# Fitting a minibinder to a bacterial ribosomal subunit interface protein

How can a small protein grip a surface where oily and charged groups lie side by side? This site on a bacterial ribosomal subunit interface protein mixes aromatic and aliphatic side chains with glutamines, aspartates and lysines. A binder must displace water from the nonpolar groups without leaving polar ones buried and unpaired.

The target sequence is: MEIKYFAKNFQLTPQIEDYIDKKINKFLRLSKRILRARVELDFDPQFRDNKNFKVEIKLEVPGKDLCAVCQAKDLPLALDGVEKKMRAQLTDYKEKFIQKRRIKKEI

The starting design, a minibinder of 88 residues, is: QPYREVPLDEYIQSDAVKSKAVKDSLTFLLAFGGETATPLKDNRLRVNFNNGDVAIFKTIDGELFLVEADSDKIKEIARKGYIRFLNQ

Folding the sequences together gives this model.
């Protein structure tokens, strides 16, 4: 699986890429249907409530794209939030896929 | 002369940070909750974290080292960022 990283207003360093890659790969192994992943980081000290870090993950799966966004006071918390949201979407996608296979077999 | 506490993101971009290795290390701290930095004597830097913890760092030959930390959480952040502990 190919993962591409982008950063706005923030220097993407090898140490930060390594952290994100290790965390995301653990969660993305739960679905074998992911073709590509895009991760975008943004830092802005003027974001509300000291939630200065924003993470967006976009996943390409057959038939659609899944997207999750989370903003938090630091990178680990923003990644935890995005992971939680993305796990819910992946579960829903897998359930709908299984239902479609069952309908085809009946016809 | 007064040592002024400044936002860590502003300190990282300032002329005080000349080494790319130090800049990368401080950027890692920023991502993991570092909020402010206060320059001290002898190339030391005090960093306040968003959980109230404080740590002292030192620059030696263009590399940032952890000198002292309030908590094991900060020590773990340093390890994840490949910031070595000077006191060992």
């Amino acid at each position: 699986m190919e993962i591409k990283y982008f950063a706005k207003n923030f220097q993407l360093t090898p140490q930060i890429e390594d952290y994100i890659d290790k965390k995301i790969n653990k969660f993305l192994r739960l679905s074998k249907r992911i073709l590509r992943a895009r991760v975008e980081l943004d830092f802005d000290p003027q974001f509300r409530d000291n939630k200065n870090f924003k993470v967006e993950i976009k996943l390409e799966v057959p038939g659609k794209d899944l997207c999750a966004v989370c903003q938090a006071k630091d990178l680990p918390l923003a990644l935890d939030g995005v992971e939680k949201k993305m796990r819910a979407q992946l579960t829903d996608y897998k359930e709908k896929f299984i239902q479609k296979r069952r309908i085809k077999k009946e016809i | 002369q007064p040592y002024r506490e400044v936002p860590l993101d502003e300190y990282i971009q300032s002329d005080a940070v000349k080494s790319k290795a130090v800049k990368d290390s401080l950027t890692f701290l920023l991502a993991f909750g570092g909020e402010t930095a206060t320059p001290l004597k002898d190339n030391r830097l005090r960093v306040n974290f968003n959980n109230g913890d404080v740590a002292i760092f030192k620059t030696i030959d263009g590399e940032l080292f952890l000198v002292e930390a309030d908590s094991d959480k900060i020590k773990e952040i340093a390890r994840k960022g490949y910031i070595r502990f000077l006191n060992q």

All structures and binding effects described here are computed, and none is measured.

The binder meets the target mainly through its second helix, with further contacts from its first helix and its loops. Each step makes one or two replacements in the template, meaning the best design so far. Replaced residues always belong to the binder, and target residues are identified as such.

## 1. L30R and G33N

What happens when L30R in helix 2 is combined with G33N in the following loop?

Prediction: Binding is predicted to be greatly impaired. In the template, L30 rests against target F43, while G33 only grazes target D74. The variant cannot be placed reliably on the target, so its contacts are unknown. A charge beside an aromatic patch may be costly, as may a side chain in place of glycine, but this step cannot separate the two.

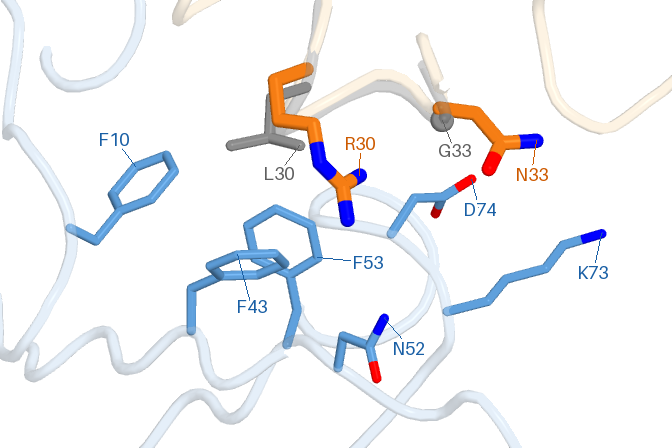
L30R and G33N, with old side chains in gray, new ones in orange, and target F10, F43, N52, F53, K73 and D74 in blue. Throughout, dashed lines are the polar contacts of just the one model drawn; the description keeps to bonds found in a majority of the models.

## 2. L30E and Y82H

How does the binder fare with L30E and the loop replacement Y82H?

Prediction: It is a far poorer predicted binder, again with no trustworthy model of the complex. Glutamate takes the place of the leucine against target F43, and histidine replaces a tyrosine that touches target Q15 and hydrogen bonds to target D18. Both charged residues at position 30 accompany large losses, suggesting a nonpolar preference, although neither is tested alone.

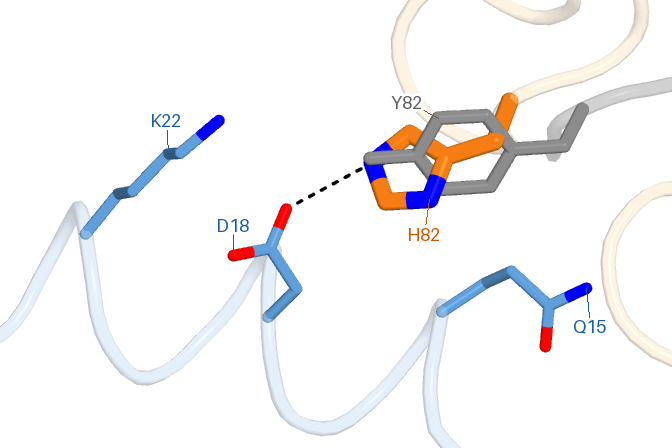
Y82H beside target Q15, D18 and K22.

## 3. A31F

What does A31F do near the end of helix 2?

Prediction: Predicted binding is reduced. A31 sits against target F53 and L75, and its backbone hydrogen bonds to that of L75. Phenylalanine keeps these interactions and also reaches target F10 and I16, but binder T27 loses contact with F10. The ring may be too bulky for a spot where the two backbones come so close.

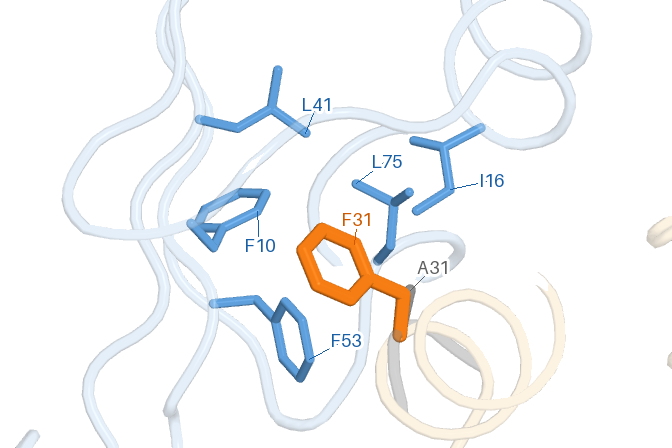
A31F among target F10, I16, L41, F53 and L75.

## 4. T27I and A31T

What follows from pairing T27I with A31T, a helical turn apart?

Prediction: The pair is predicted to diminish binding. Position 27 stays against target T13 and trades target F10 for Q11. T31 keeps the alanine's interactions and adds target F10 and I16. Its branched, hydroxyl-bearing side chain plausibly suits this tight, oily spot less well than a methyl group, but either replacement could be responsible.

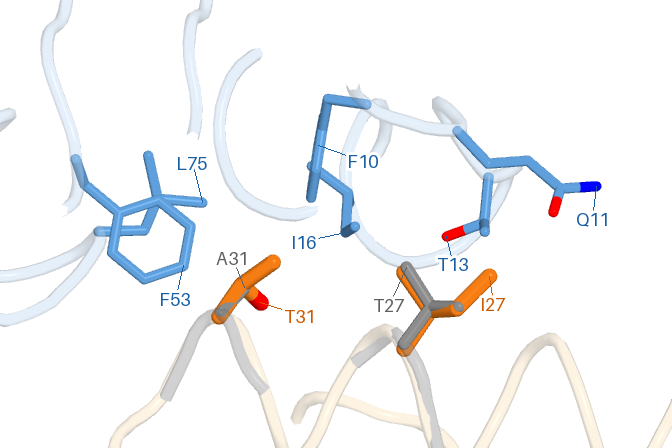
T27I and A31T with target F10, Q11, T13, I16, F53 and L75.

## 5. N50D

How does N50D, which turns a loop amide into an acid, affect the design?

Prediction: The result is a poorer predicted binder. N50 lies against target K73 and hydrogen bonds to target D74. Aspartate forms a salt bridge with K73, but also puts its negative charge close to that of D74. Repulsion and the lost hydrogen bond probably outweigh the new attraction.

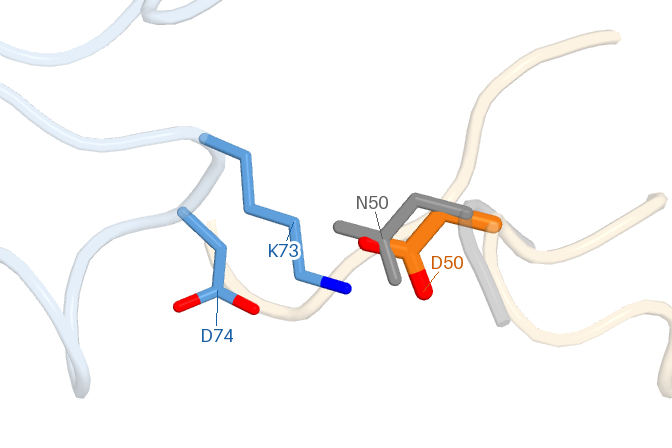
N50D next to target K73 and D74.

## 6. T27L

What is the effect of T27L in helix 2?

Prediction: Predicted binding is improved, and T27L enters the template. Threonine touches target F10 and T13, whereas leucine lies against target Q11 and T13. Leucine may cover this target loop better, and it generally favors a helix more than threonine does. Isoleucine reaches the same residues in step 4, but A31T obscures its effect there.

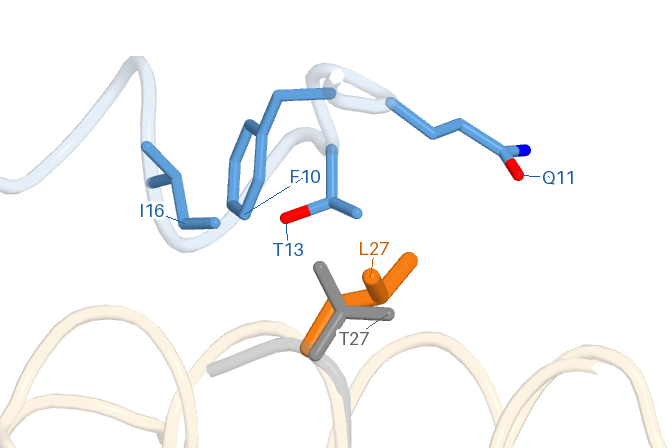
T27L with target F10, Q11, T13 and I16.

## 7. D9S and L27S

What comes of placing serines in helices 1 and 2 through D9S and L27S?

Prediction: Together they are predicted to impair binding. S9 touches target F43, as the aspartate does. S27 keeps target Q11 but no longer reaches T13, while binder A31 gains contact with target F10. Losing the leucine's nonpolar bulk is a likely cause, though D9S may contribute.

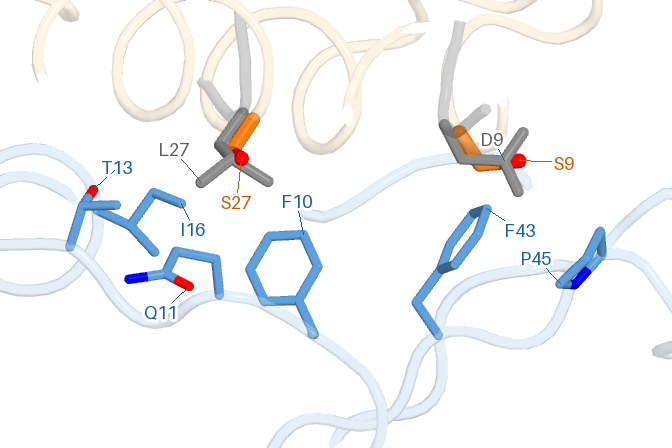
D9S and L27S with target F10, Q11, T13, I16, F43 and P45.

## 8. L30V

How does the interface respond to L30V?

Prediction: Predicted binding is reduced. In this template L30 contacts target F10 and F43, and valine touches target F53 as well. The contacts alone therefore do not explain the loss. The smaller valine may fill the space between the rings less fully.

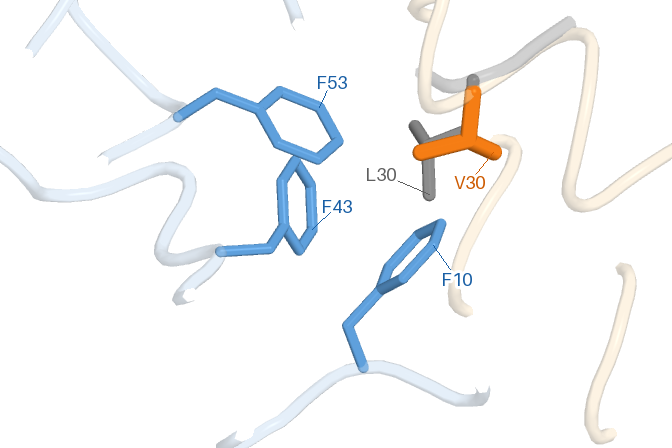
L30V beside target F10, F43 and F53.

## 9. F32M and D70S

What happens with F32M in helix 2 and D70S in a loop?

Prediction: This is a better predicted binder, and both replacements are carried forward. Methionine lies against target Y19 and P76, just as phenylalanine does, and binder Y82 now also rests against target D18. Position 70 has no lasting target contact before or after. A flexible methionine may settle between tyrosine and proline more easily than a rigid ring, but an indirect effect of D70S cannot be excluded.

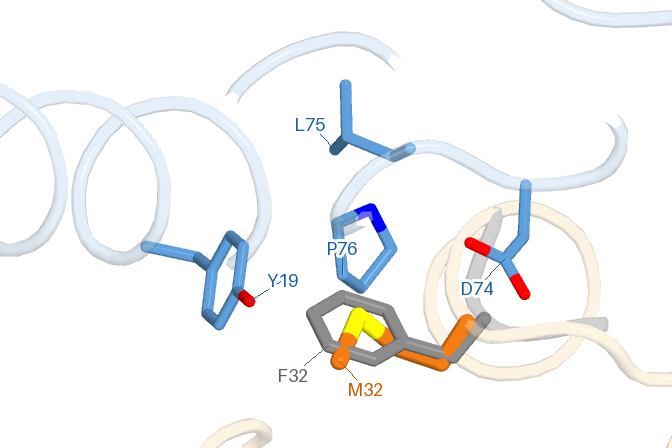
F32M with target Y19, D74, L75 and P76.

## 10. D9Y

What does D9Y do on helix 1?

Prediction: It is predicted to boost binding, so Y9 joins the template. Aspartate touches only target F43, while tyrosine extends to target P45 too. Aromatic rings generally pair well with phenylalanine and proline, so tyrosine probably suits this nonpolar patch better than a carboxylate that prefers water.

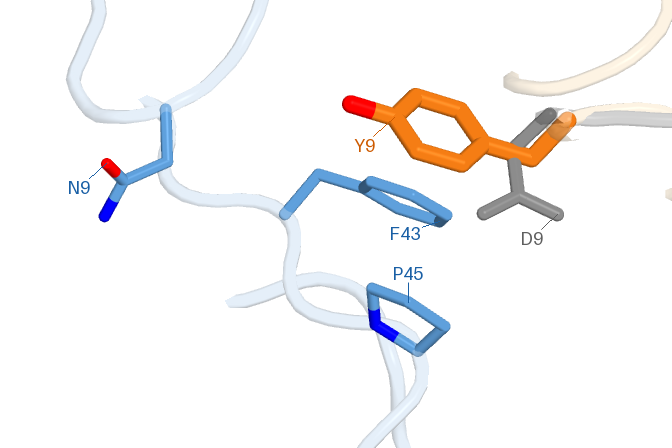
D9Y near target N9, F43 and P45.

## 11. F28S and G81T

How do F28S in helix 2 and G81T in helix 3 compare with the template?

Prediction: Predicted binding is sharply reduced. F28 spans target Q15, I16 and Y19, of which serine retains only I16. Position 81 merely brushes target Q15 in either form. New contacts from binder A31 to target F10 and from binder Y82 to target Q15 do not compensate. Removing the ring from the target's helix is the likelier cause, though G81T could also strain the binder.

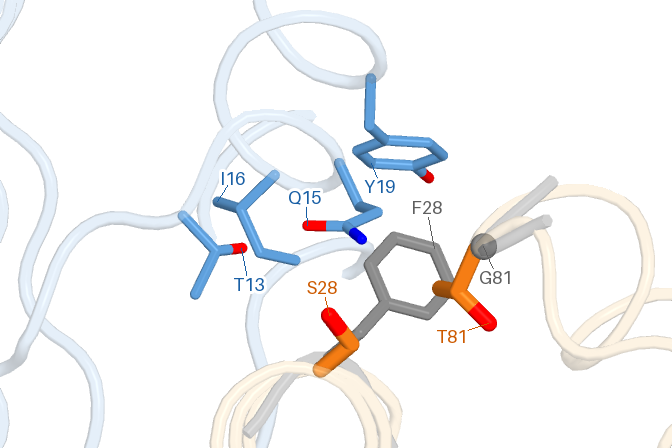
F28S and G81T with target T13, Q15, I16 and Y19.

## 12. Y82K

What does Y82K change?

Prediction: Predicted binding is essentially unchanged, and the template keeps Y82. The tyrosine rests against target D18 and hydrogen bonds to it, whereas lysine finds no stable partner despite its complementary charge. That hydrogen bond appears to add little, perhaps because water can serve in its place.

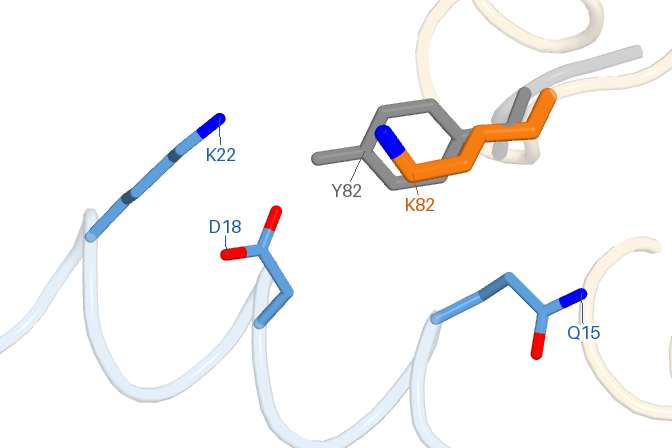
Y82K near target Q15, D18 and K22.

## 13. L30I

How does L30I, an exchange of isomers, turn out?

Prediction: Predicted binding stays about the same, and L30 remains. Leucine here contacts target F43, while isoleucine also touches target F10 and F53. Valine reaches those same rings in step 8 yet does worse than leucine, so sufficient nonpolar volume may matter more than how many residues are touched.

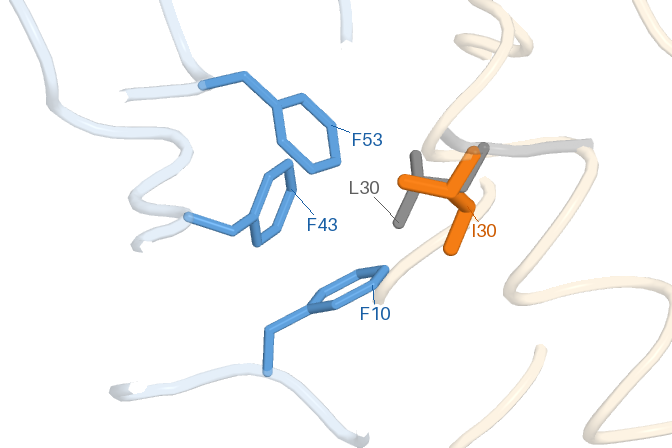
L30I beside target F10, F43 and F53.

## 14. Y9D and M32H

What results from combining Y9D with M32H?

Prediction: The variant is a much poorer predicted binder. It gives up the tyrosine against target F43 and P45 and the methionine against target Y19 and P76, and its position on the target is too uncertain to assign new contacts. Y9D reverses the favorable replacement of step 10. A polar histidine between two target rings may add to the cost, but its share is unknown.

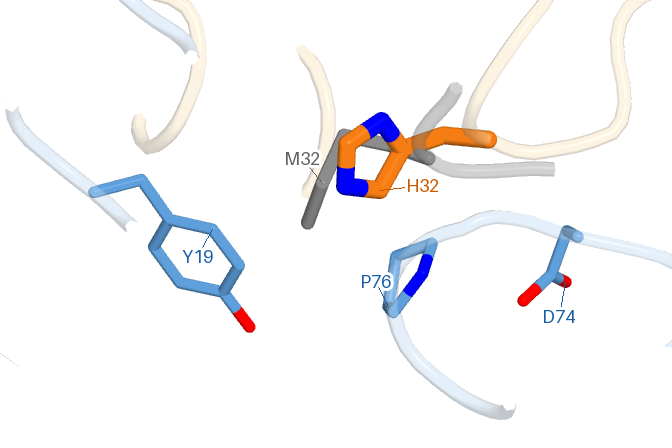
M32H with target Y19, D74 and P76.

## 15. G33Y

What is the effect of G33Y, just past helix 2?

Prediction: G33Y is predicted to diminish binding. Glycine scarcely meets target D74, whereas tyrosine lies against target D74 and P76, and binder M32 gains contact with target L75. These added contacts do not account for the loss. Glycine can adopt backbone angles that are difficult for other residues, which may matter where the chain leaves the helix.

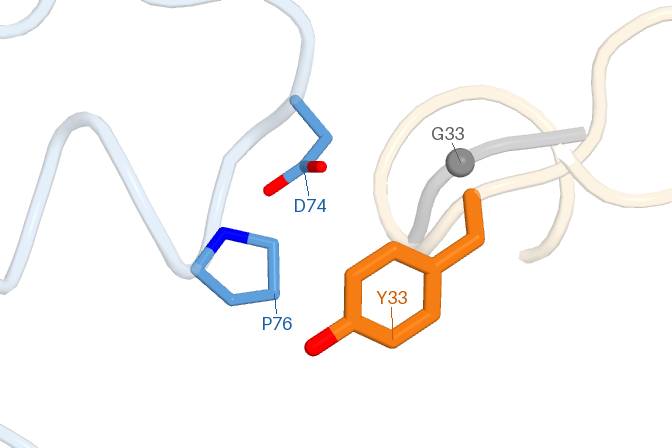
G33Y beside target D74 and P76.

## 16. D24S

Does D24S in helix 2 make a difference?

Prediction: It leaves predicted binding roughly unchanged and is not adopted. Aspartate and serine both touch target T13, suggesting that this contact does not depend on a negative charge.

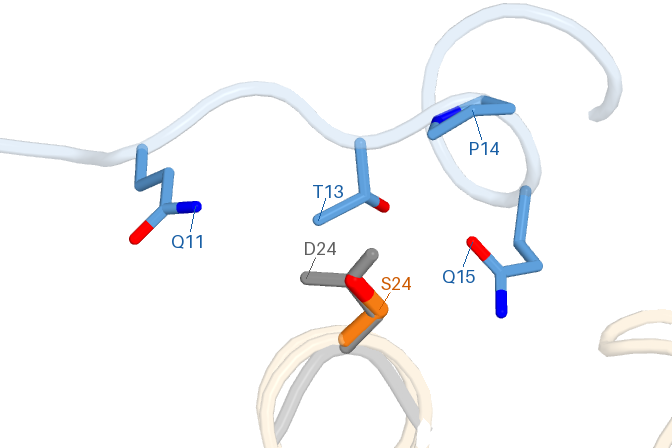
D24S with target Q11, T13, P14 and Q15.

## 17. D24L and A31I

How does helix 2 fare with the hydrophobic pair D24L and A31I?

Prediction: The pair is predicted to impair binding severely. L24 still touches target T13, and I31 retains the alanine's contacts with target I16, F53 and L75, including the backbone hydrogen bond. Elsewhere, binder L27 loses target T13, and the packing of binder Y82 shifts from target D18 to Q15. Extra bulk at position 31 may nudge the binder out of place, consistent with steps 3 and 4, although D24L could share the cost.

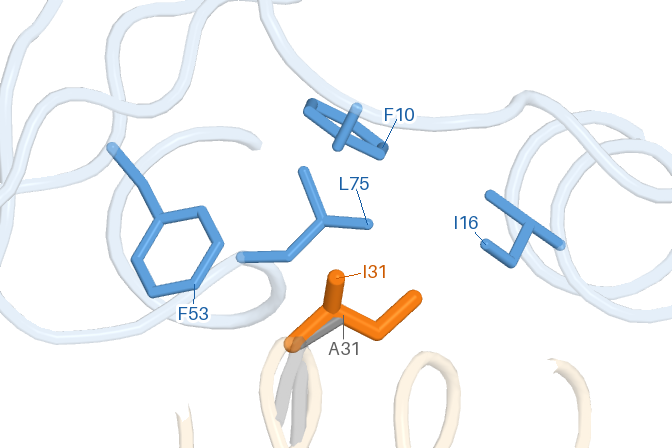
A31I among target F10, I16, F53 and L75.

## 18. G33H

What happens when G33H places histidine in the loop?

Prediction: Predicted binding is reduced. Where glycine hardly reaches target D74, histidine rests against it and forms a hydrogen bond, and binder M32 again gains target L75. Since asparagine and tyrosine here also accompany losses, glycine's backbone freedom or small size seems worth more than the added interactions.

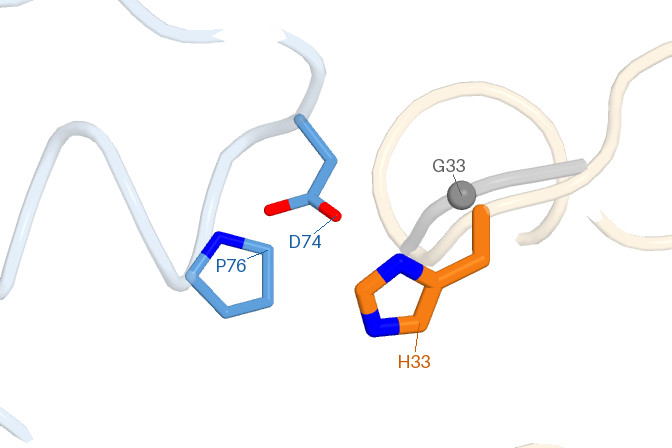
G33H beside target D74 and P76.

## 19. K20Q

What does K20Q do early in helix 2?

Prediction: There is no appreciable change in predicted binding, so K20 stays. Lysine makes no persistent contact with the target, and glutamine only skims target Q11. The position is probably too peripheral for this exchange to matter.

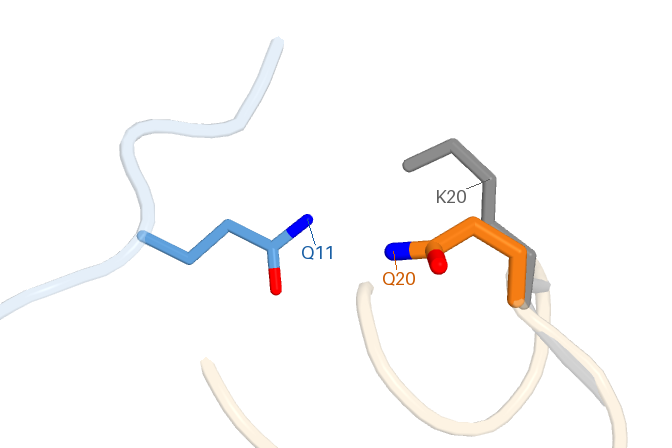
K20Q near target Q11.

## What does this target want from a binder?

The best design is the template from step 10, which carries D9Y, T27L, F32M and D70S. It is a far better predicted binder than the starting design, and its interface is modelled with confidence.

Its sequence is: QPYREVPLYEYIQSDAVKSKAVKDSLLFLLAMGGETATPLKDNRLRVNFNNGDVAIFKTIDGELFLVEASSDKIKEIARKGYIRFLNQ

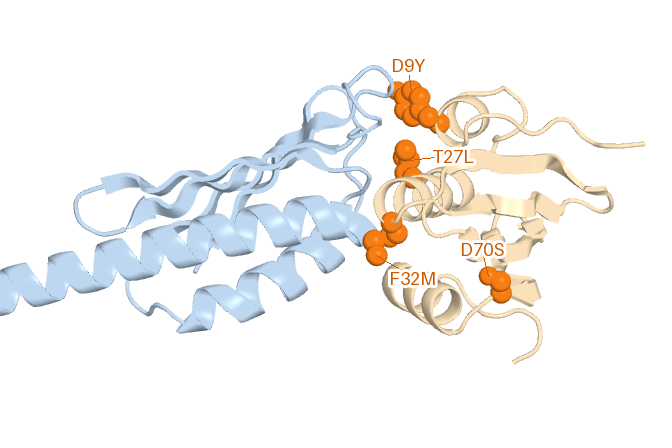
The whole final complex, with the target in pale blue, the binder in pale orange and the side chains that differ from the start as orange spheres.

The predictions favor a largely nonpolar face on helix 2, with each side chain sized to its place. Leucine at 27 covers target Q11 and T13, and phenylalanine at 28 spans target Q15, I16 and Y19. Leucine or isoleucine at 30 meets target F43. Alanine at 31 fits against target I16, F53 and L75, where the backbones hydrogen bond. Methionine at 32, favored in combination with D70S, lies against target Y19 and P76.

Around this core, the predictions favor tyrosine at 9 against target F43 and P45, glycine at 33, and a neutral asparagine at 50 beside target K73 and D74. Binder positions 20, 24 and 82 tolerate the single replacements tried.

They argue against enlarging positions 31 and 33, shrinking 30, or placing an acid next to target D74. On the less direct evidence of paired replacements, they also disfavor a charge at 30, serine at 27 or 28, and histidine at 32. At this site, an added contact, hydrogen bond or salt bridge does not by itself improve predicted binding, and the size and polarity of each side chain appear to count for more.